Reshaping a minibinder for a cofactor biosynthesis protein

A proline in a helix, followed at once by a lysine, marks one edge of this site, where more lysines surround a patch of valine, isoleucine and alanine. The target is the dinitrogenase iron-molybdenum cofactor biosynthesis protein from Desulfobacterales. Every structure and verdict here comes from computation, and no affinity has been measured.

Target: MKIAVTATGRDITSDLDPRFGRAEYFILVDADSMKYEVVENTQNLNLPQGAGIQAGKTIVENNADVLISGNCGPKAFKVLTSAGVKVVVGPRGRVIDAVEKYKNGELTVTDAANVDGHWV

Starting binder: SEEEEEFIKEVKKLVKEEGLEKYKRAIILVLILAREFPLTKSQRKELRNILRKAKKNKKTPKELFLEILDFFKKVEKENQ

A model of the two together, with the target as the first chain:
């Protein structure tokens, strides 16, 4: 299971970035090994539009199963949920702490009810 | 809107006619984002062509999903 977390730095001990589309980094954590990769998202900081869709594409391209972020805009949320990515919004603190809480079942996946695409 | 609903019906019909069931997540993305982004007639035609050609072009489900994302990024920029 691969967990993507928005981050203000490159280390798993970095603070979680509250923004999804304009976060500086995504930290991609293998939940079993706790090994992680860093994906830079800094080029999206300057986009006039589309940062949420582009960030969503980045998460999907990197095979994340879960996204943890402080916030997630409506376009990004729809992209991620249509890809089957579980979205958790609201956590604070450090990336590593959020990952551990998710693994322990202490975080609630944000509800995607009433999405028109249920026919699959 | 009526135009959105007609387009959605056309997409669902196209999925059935072309046998696009393996692309379910890309189809979900189309249905969701078509409600977020008003598409011109030209853009709707382009999107239908992408879907119609997916099997012929041997797209994997993930490849089509990402192509649909690129399409909507382009639409968002064009409609500024």
């Amino acid at each position: 299971m691969k967990i993507a977390v928005t981050a203000t730095g490159r280390d798993i001990t970095s603070d979680l970035d509250p923004r999804f589309g304009r976060a500086e980094y995504f930290i991609l954590v293998d939940a079993d090994s706790m090994k992680y990769e860093v994906v830079e998202n800094t080029q999206n900081l300057n986009l006039p539009q589309g940062a949420g869709i582009q960030a969503g594409k980045t998460i999907v391209e990197n095979n994340a199963d879960v996204l943890i972020s402080g916030n997630c805009g409506p376009k990004a949320f729809k992209v991620l949920t249509s890809a089957g990515v579980k979205v958790v919004v609201g956590p604070r603190g450090r990336v590593i702490d959020a990952v551990e809480k998710y693994k322990n079942g202490e975080l609630t996946v944000t509800d995607a009810a009433n999405v028109d695409g249920h026919w699959v | 809107s009526e135009e959105e609903e007609e387009f959605i019906k056309e997409v669902k019909k196209l999925v059935k006619e072309e046998g696009l069931e393996k692309y379910k997540r890309a189809i979900i993305l189309v249905l969701i984002l078509a409600r977020e982004f008003p598409l011109t007639k030209s853009q709707r035609k382009e999107l239908r062509n992408i879907l119609r050609k997916a099997k012929k072009n041997k797209k994997t489900p993930k490849e089509l999903f990402l192509e649909i994302l690129d399409f909507f990024k382009k639409v968002e920029k064009e409609n500024q």

The 80-residue binder meets the target mainly through its second and fourth helices. Swaps are always in the binder, and each variant is compared with the parent sequence, the best design so far.

Q: F37 rests on target I53 and K75, while K73 hydrogen-bonds to target Q54 near K57. With a budget only for gains, do F to I at position 37 and K to D at position 73 qualify?

A: They qualify; predicted binding goes up, and this becomes the parent sequence. Both new residues only graze the target, while binder L33 gains V79. Removing a positive charge beside K57 may help, though neither swap is tested alone.

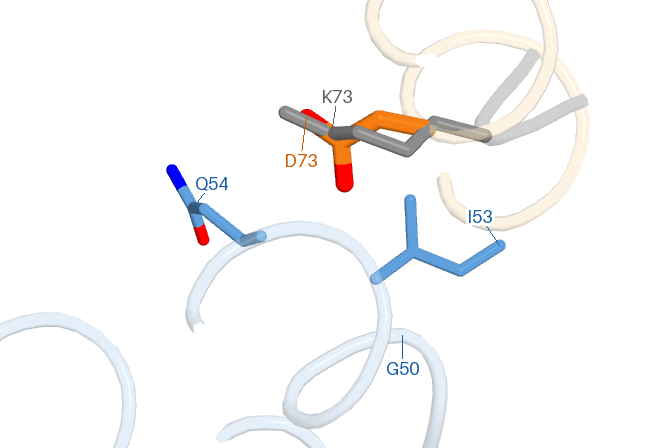
K to D at position 73 near target G50, I53 and Q54, with the old side chain gray, the new one orange and target residues blue. Each close-up shows one of several predicted models, with close polar atoms joined by dashes; the text follows the consensus of the predictions, so the two can differ.

Q: E36 forms a salt bridge with target K78, and Q80 lies against P48 and Q49. Do E to W at position 36 and Q to L at position 80 improve on the parent sequence?

A: No, they are a predicted step backward. W36 covers P74, K75 and K78 without the salt bridge, and L80 keeps the same neighbors. The contacts leave the cause unclear.

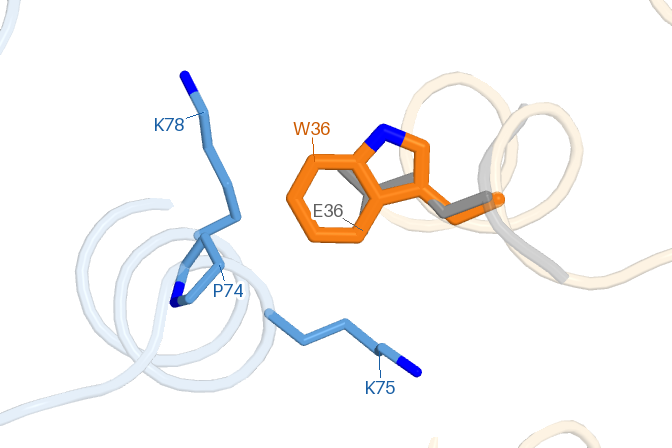
E to W at position 36, with target P74, K75 and K78.

Q: F65 sits on target V60, S82 and A83, and E76 pairs with K75. Do F to I at position 65 and E to D at position 76 compromise recognition?

A: Yes, modelled recognition suffers. D76 keeps the salt bridge, but I65 reaches only A83, and binder R25 loses contacts. Isoleucine probably cannot span the patch as the ring does.

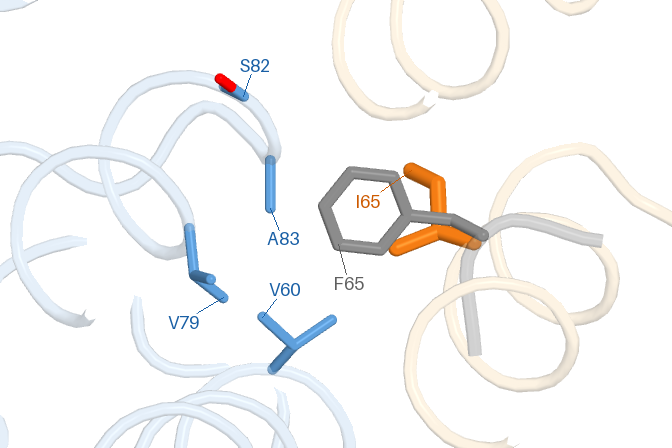
F to I at position 65, with target V60, V79, S82 and A83.

Q: E21 has no steady partner, while L69 touches target I53, K57 and V79. Are E to K at position 21 and L to Q at position 69 worth the budget?

A: They aren't; predicted binding falls sharply, and no reliable bound arrangement emerges. A polar amide may be unwelcome beside these hydrophobic side chains.

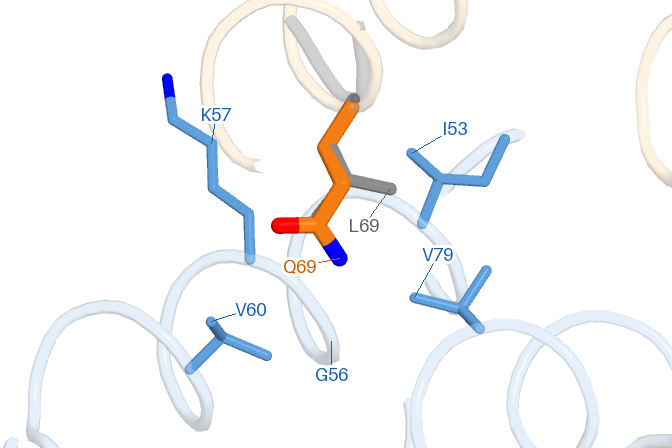
L to Q at position 69, overlaid on the parent pose, with target I53, K57 and V79.

Q: I32 and E36 both contact target K78, and E46 has no stable contact. Are I to G at position 32, E to L at position 36 and E to K at position 46 an improvement?

A: Yes, a predicted improvement, and all three carry forward. G32 hardly reaches K78, L36 settles on P74 and K75, and K46 stays unengaged. Binder I28 gains S82. Less bulk at 32 may let the helix seat better, with leucine suiting the proline ring.

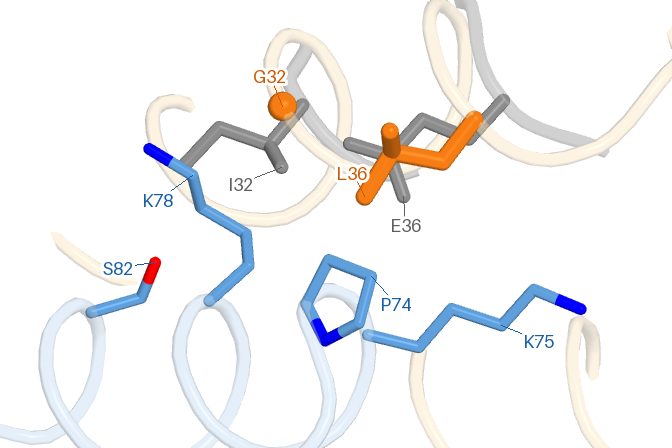
I to G at position 32 and E to L at position 36, with target P74, K75 and K78.

Q: R25 lies on target S82 and A83, hydrogen-bonding to the latter's backbone, and F65 covers both plus V60. Do R to L at position 25 and F to M at position 65 harm recognition?

A: Yes, severely, in the prediction. L25 just brushes S82, and M65 retains only A83. Leucine's side chain cannot donate a hydrogen bond, so two neighboring anchors probably weaken together.

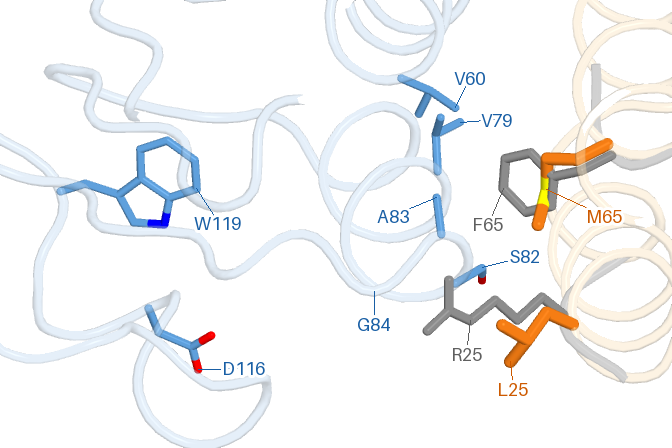
R to L at position 25 and F to M at position 65, with target V60, S82 and A83.

Q: F65 covers the same patch, L66 touches target E61, and D73 skims G50, I53 and Q54. Do F to A at position 65, L to Y at position 66 and D to E at position 73 earn a place?

A: They don't; computed binding drops steeply, and the binder shifts. Y66 keeps E61, and E73 gains a hydrogen bond to Q54 and a salt bridge with K57. But A65 holds nothing, and the new polar contacts apparently cannot replace the ring.

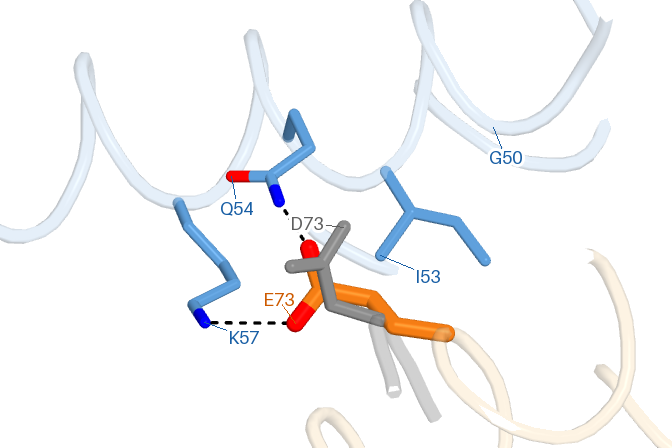
D to E at position 73, with target I53, Q54 and K57.

Q: R25 bonds to the backbone of target A83, and L29 rests on V79 and S82. Do R to E at position 25 and L to F at position 29 beat the parent sequence?

A: No, the prediction is a long step backward. The binder moves, F29 adds K78, and E25 loses its hold. The acid lacks arginine's donors, and the larger ring may displace the helix.

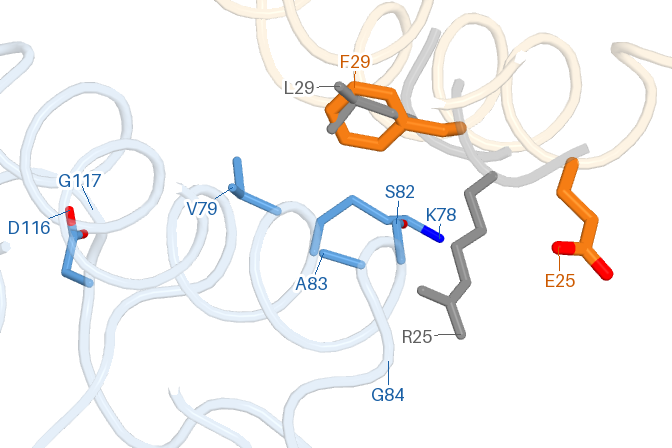
R to E at position 25 and L to F at position 29, with target K78, V79, S82 and A83.

Q: L29 touches target V79 and S82, L33 touches K75 and K78, and L69 touches K57 and V79. Does recognition suffer with L to Y at position 29, L to K at position 33 and L to M at position 69?

A: Yes, predicted recognition collapses, leaving no trustworthy pose. Lysine facing two lysines is a plausible culprit, as is crowding by tyrosine.

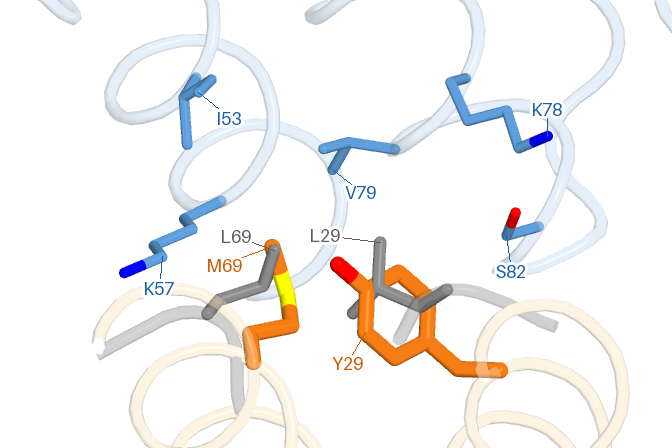
L to Y at position 29 and L to M at position 69, with target K57, V79 and S82.

Q: P61 has no steady partner, while E76 touches target G50 and I53 and pairs with K75. Do P to M at position 61 and E to Q at position 76 justify the expense?

A: They don't; predicted binding is flat, so the parent sequence stays. M61 remains unengaged, and Q76 hydrogen-bonds to K75. A neutral polar partner may be enough for this lysine.

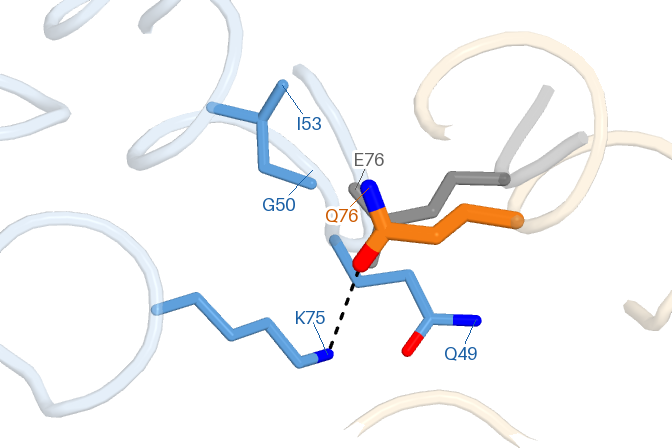
E to Q at position 76, with target G50, I53 and K75.

Q: I28 meets target S82, L36 meets P74 and K75, and L66 meets E61. Are I to F at position 28, L to K at position 36 and L to K at position 66 a step forward?

A: No, they are predicted to be far worse, and the complex cannot be placed with confidence. Binder K36 may repel target K75, or F28 may be too bulky.

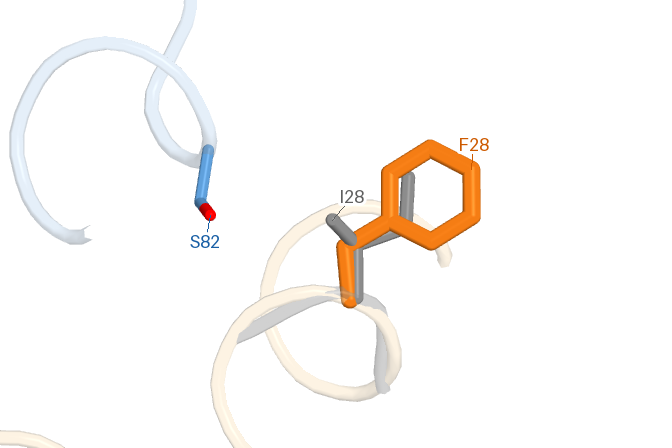
I to F at position 28, overlaid on the parent pose, with target S82.

Q: I28 touches target S82, L33 lies along K75 and K78, and E76 pairs with K75. Do I to V at position 28, L to I at position 33 and E to Y at position 76 impair recognition?

A: Yes, greatly, according to the model. V28 keeps S82, I33 loses K75, and Y76 spreads over Q49, G50, I53 and K75 with no salt bridge. Losing both packing and a polar partner at K75 may explain it.

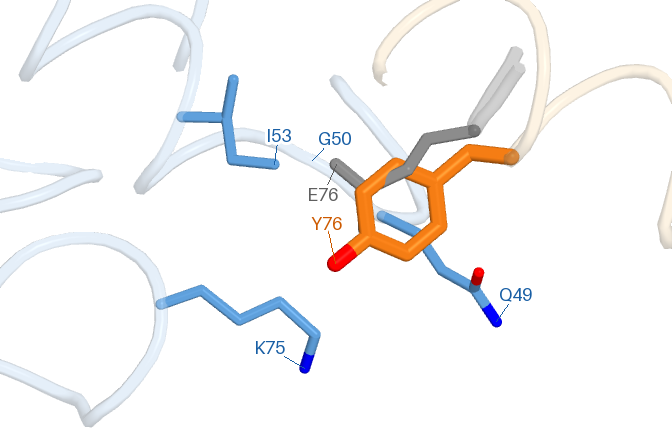
E to Y at position 76, with target Q49, G50, I53 and K75.

Q: R25 bonds to the backbone of target A83, and D70 pairs with K57. On a gains-only budget, do R to E at position 25 and D to F at position 70 qualify?

A: They don't; expected binding goes down. E25 still lies on S82 and A83 but without the hydrogen bond, and F70 finds no partner. Either lost polar link could be responsible.

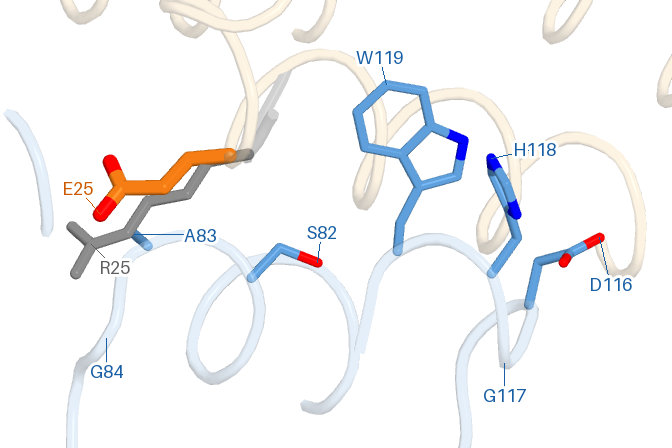
R to E at position 25, with target S82 and A83.

Q: K62 hydrogen-bonds to target N63, and F65 spans V60, S82 and A83. Do K to R at position 62 and F to M at position 65 improve the design?

A: No, they are a computed setback. R62 keeps N63 and adds a bond to the V60 backbone, yet M65 again reaches only A83. The missing ring is the likelier cause.

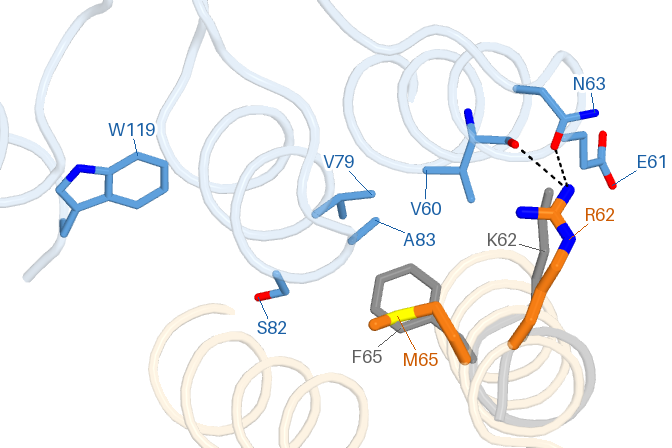
K to R at position 62 and F to M at position 65, with target V60, N63, S82 and A83.

Q: I8 has no lasting target contact, and L69 lies on target K57 and V79. Do I to V at position 8 and L to A at position 69 compromise recognition?

A: No, predicted recognition improves, giving a new parent sequence. V8 stays unengaged and A69 keeps only K57, but binder F65 now reaches V79, K62 packs against V60, and D73 meets I53. A small nonpolar residue may let the helix settle closer.

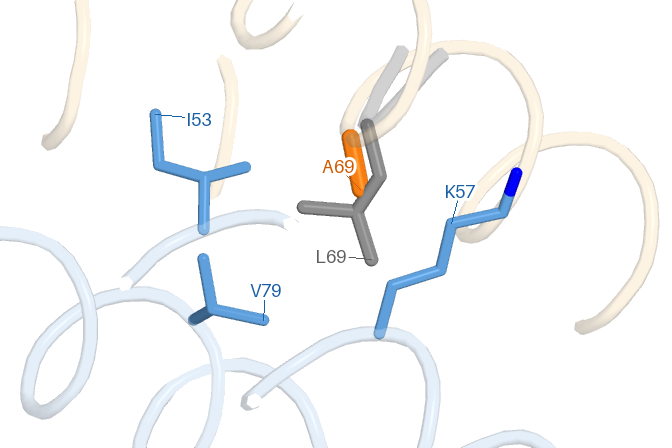
L to A at position 69, with target I53, K57 and V79.

Q: I37 touches target K75, and D70 forms a salt bridge with K57. Are I to G at position 37 and D to N at position 70 worth paying for?

A: They aren't; predicted binding declines. G37 loses contact, N70 offers K57 only a hydrogen bond, and binder E76 stops packing against K75. Both lysines seem less well held.

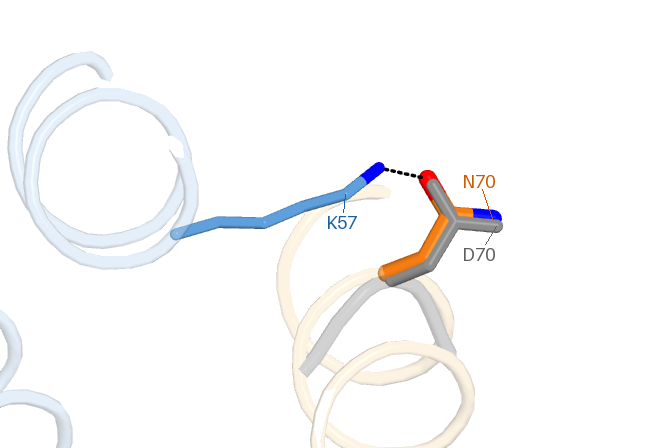
D to N at position 70, with target K57.

Q: L29 covers target K78, V79 and S82, while K62 bonds to N63 and the V60 backbone. Are L to K at position 29 and K to L at position 62 an advance?

A: No, they are a large predicted retreat, with no dependable pose. Position 29 likely puts a charge against V79, while position 62 loses its hydrogen-bond donor.

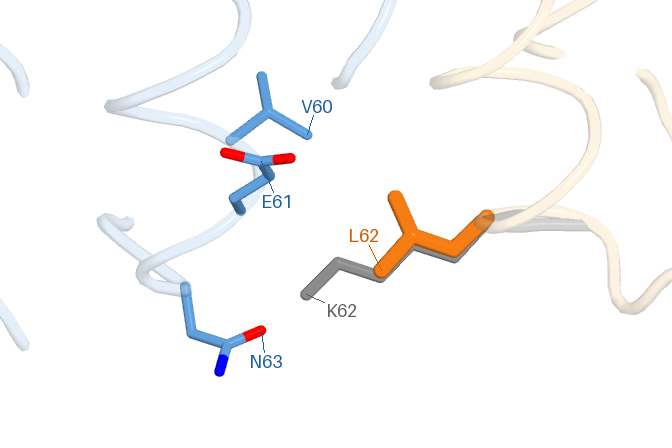
K to L at position 62, overlaid on the parent pose, with target V60, E61 and N63.

Q: L36 rests on target P74 and K75, F65 on V60, V79, S82 and A83, and E76 pairs with K75. Do L to Q at position 36, F to Q at position 65 and E to N at position 76 hurt recognition?

A: Yes, modelled recognition deteriorates sharply, and no convincing complex forms. Amides probably substitute poorly at the two hydrophobic contacts.

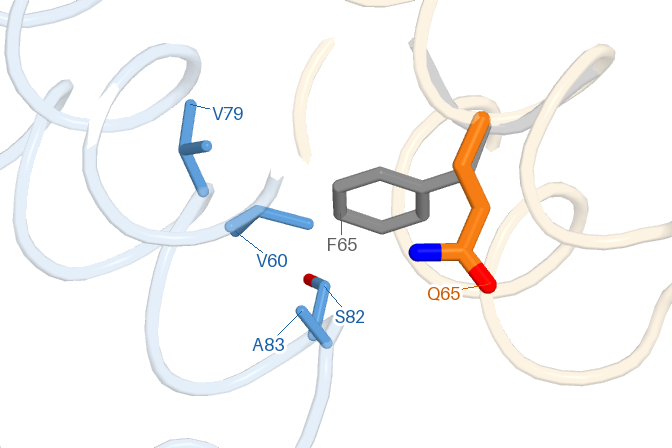
F to Q at position 65, overlaid on the parent pose, with target V60, V79, S82 and A83.

Q: L29 lies on target K78, V79 and S82, and G32 grazes K78. Do L to E at position 29 and G to Y at position 32 make the cut?

A: They don't; predicted binding plunges, and the pose becomes uncertain. An acid beside V79 could be costly, and tyrosine may crowd K78.

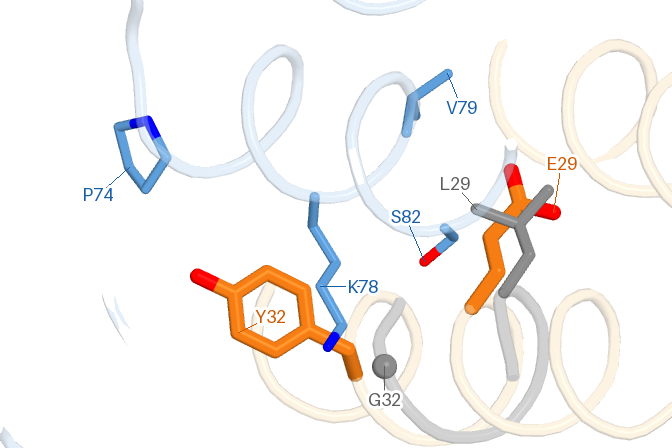
L to E at position 29 and G to Y at position 32, with target K78, V79 and S82.

The best design overall is the variant that introduces V8 and A69, also carrying G32, L36, I37, K46 and D73. It is predicted to bind far better than the start, with a confidently modelled interface.

Final binder: SEEEEEFVKEVKKLVKEEGLEKYKRAIILVLGLARLIPLTKSQRKKLRNILRKAKKNKKTPKELFLEIADFFDKVEKENQ

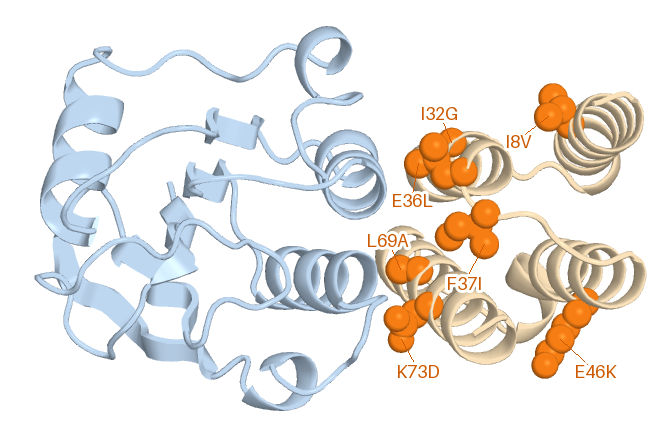
The final complex, with the target pale blue, the binder pale orange and side chains that differ from the start as orange spheres.

So what does this target want? The predictions favor a hydrophobic center: binder F65 over target V60, V79, S82 and A83, with leucines at 29, 33 and 36 along the helix from P74 to S82. They favor small residues at binder positions 32 and 69, and hydrogen-bond donors at 25 and 62 for the target backbone and N63. Around the rim they favor aspartates at 70 and 73 near target K57, and glutamate or glutamine at 76 for K75.

They argue against replacing the ring at 65, putting charged or bulky aromatic residues at 29, and facing the target's lysines with more lysines. Because every variant combines swaps, each of these preferences remains an inference.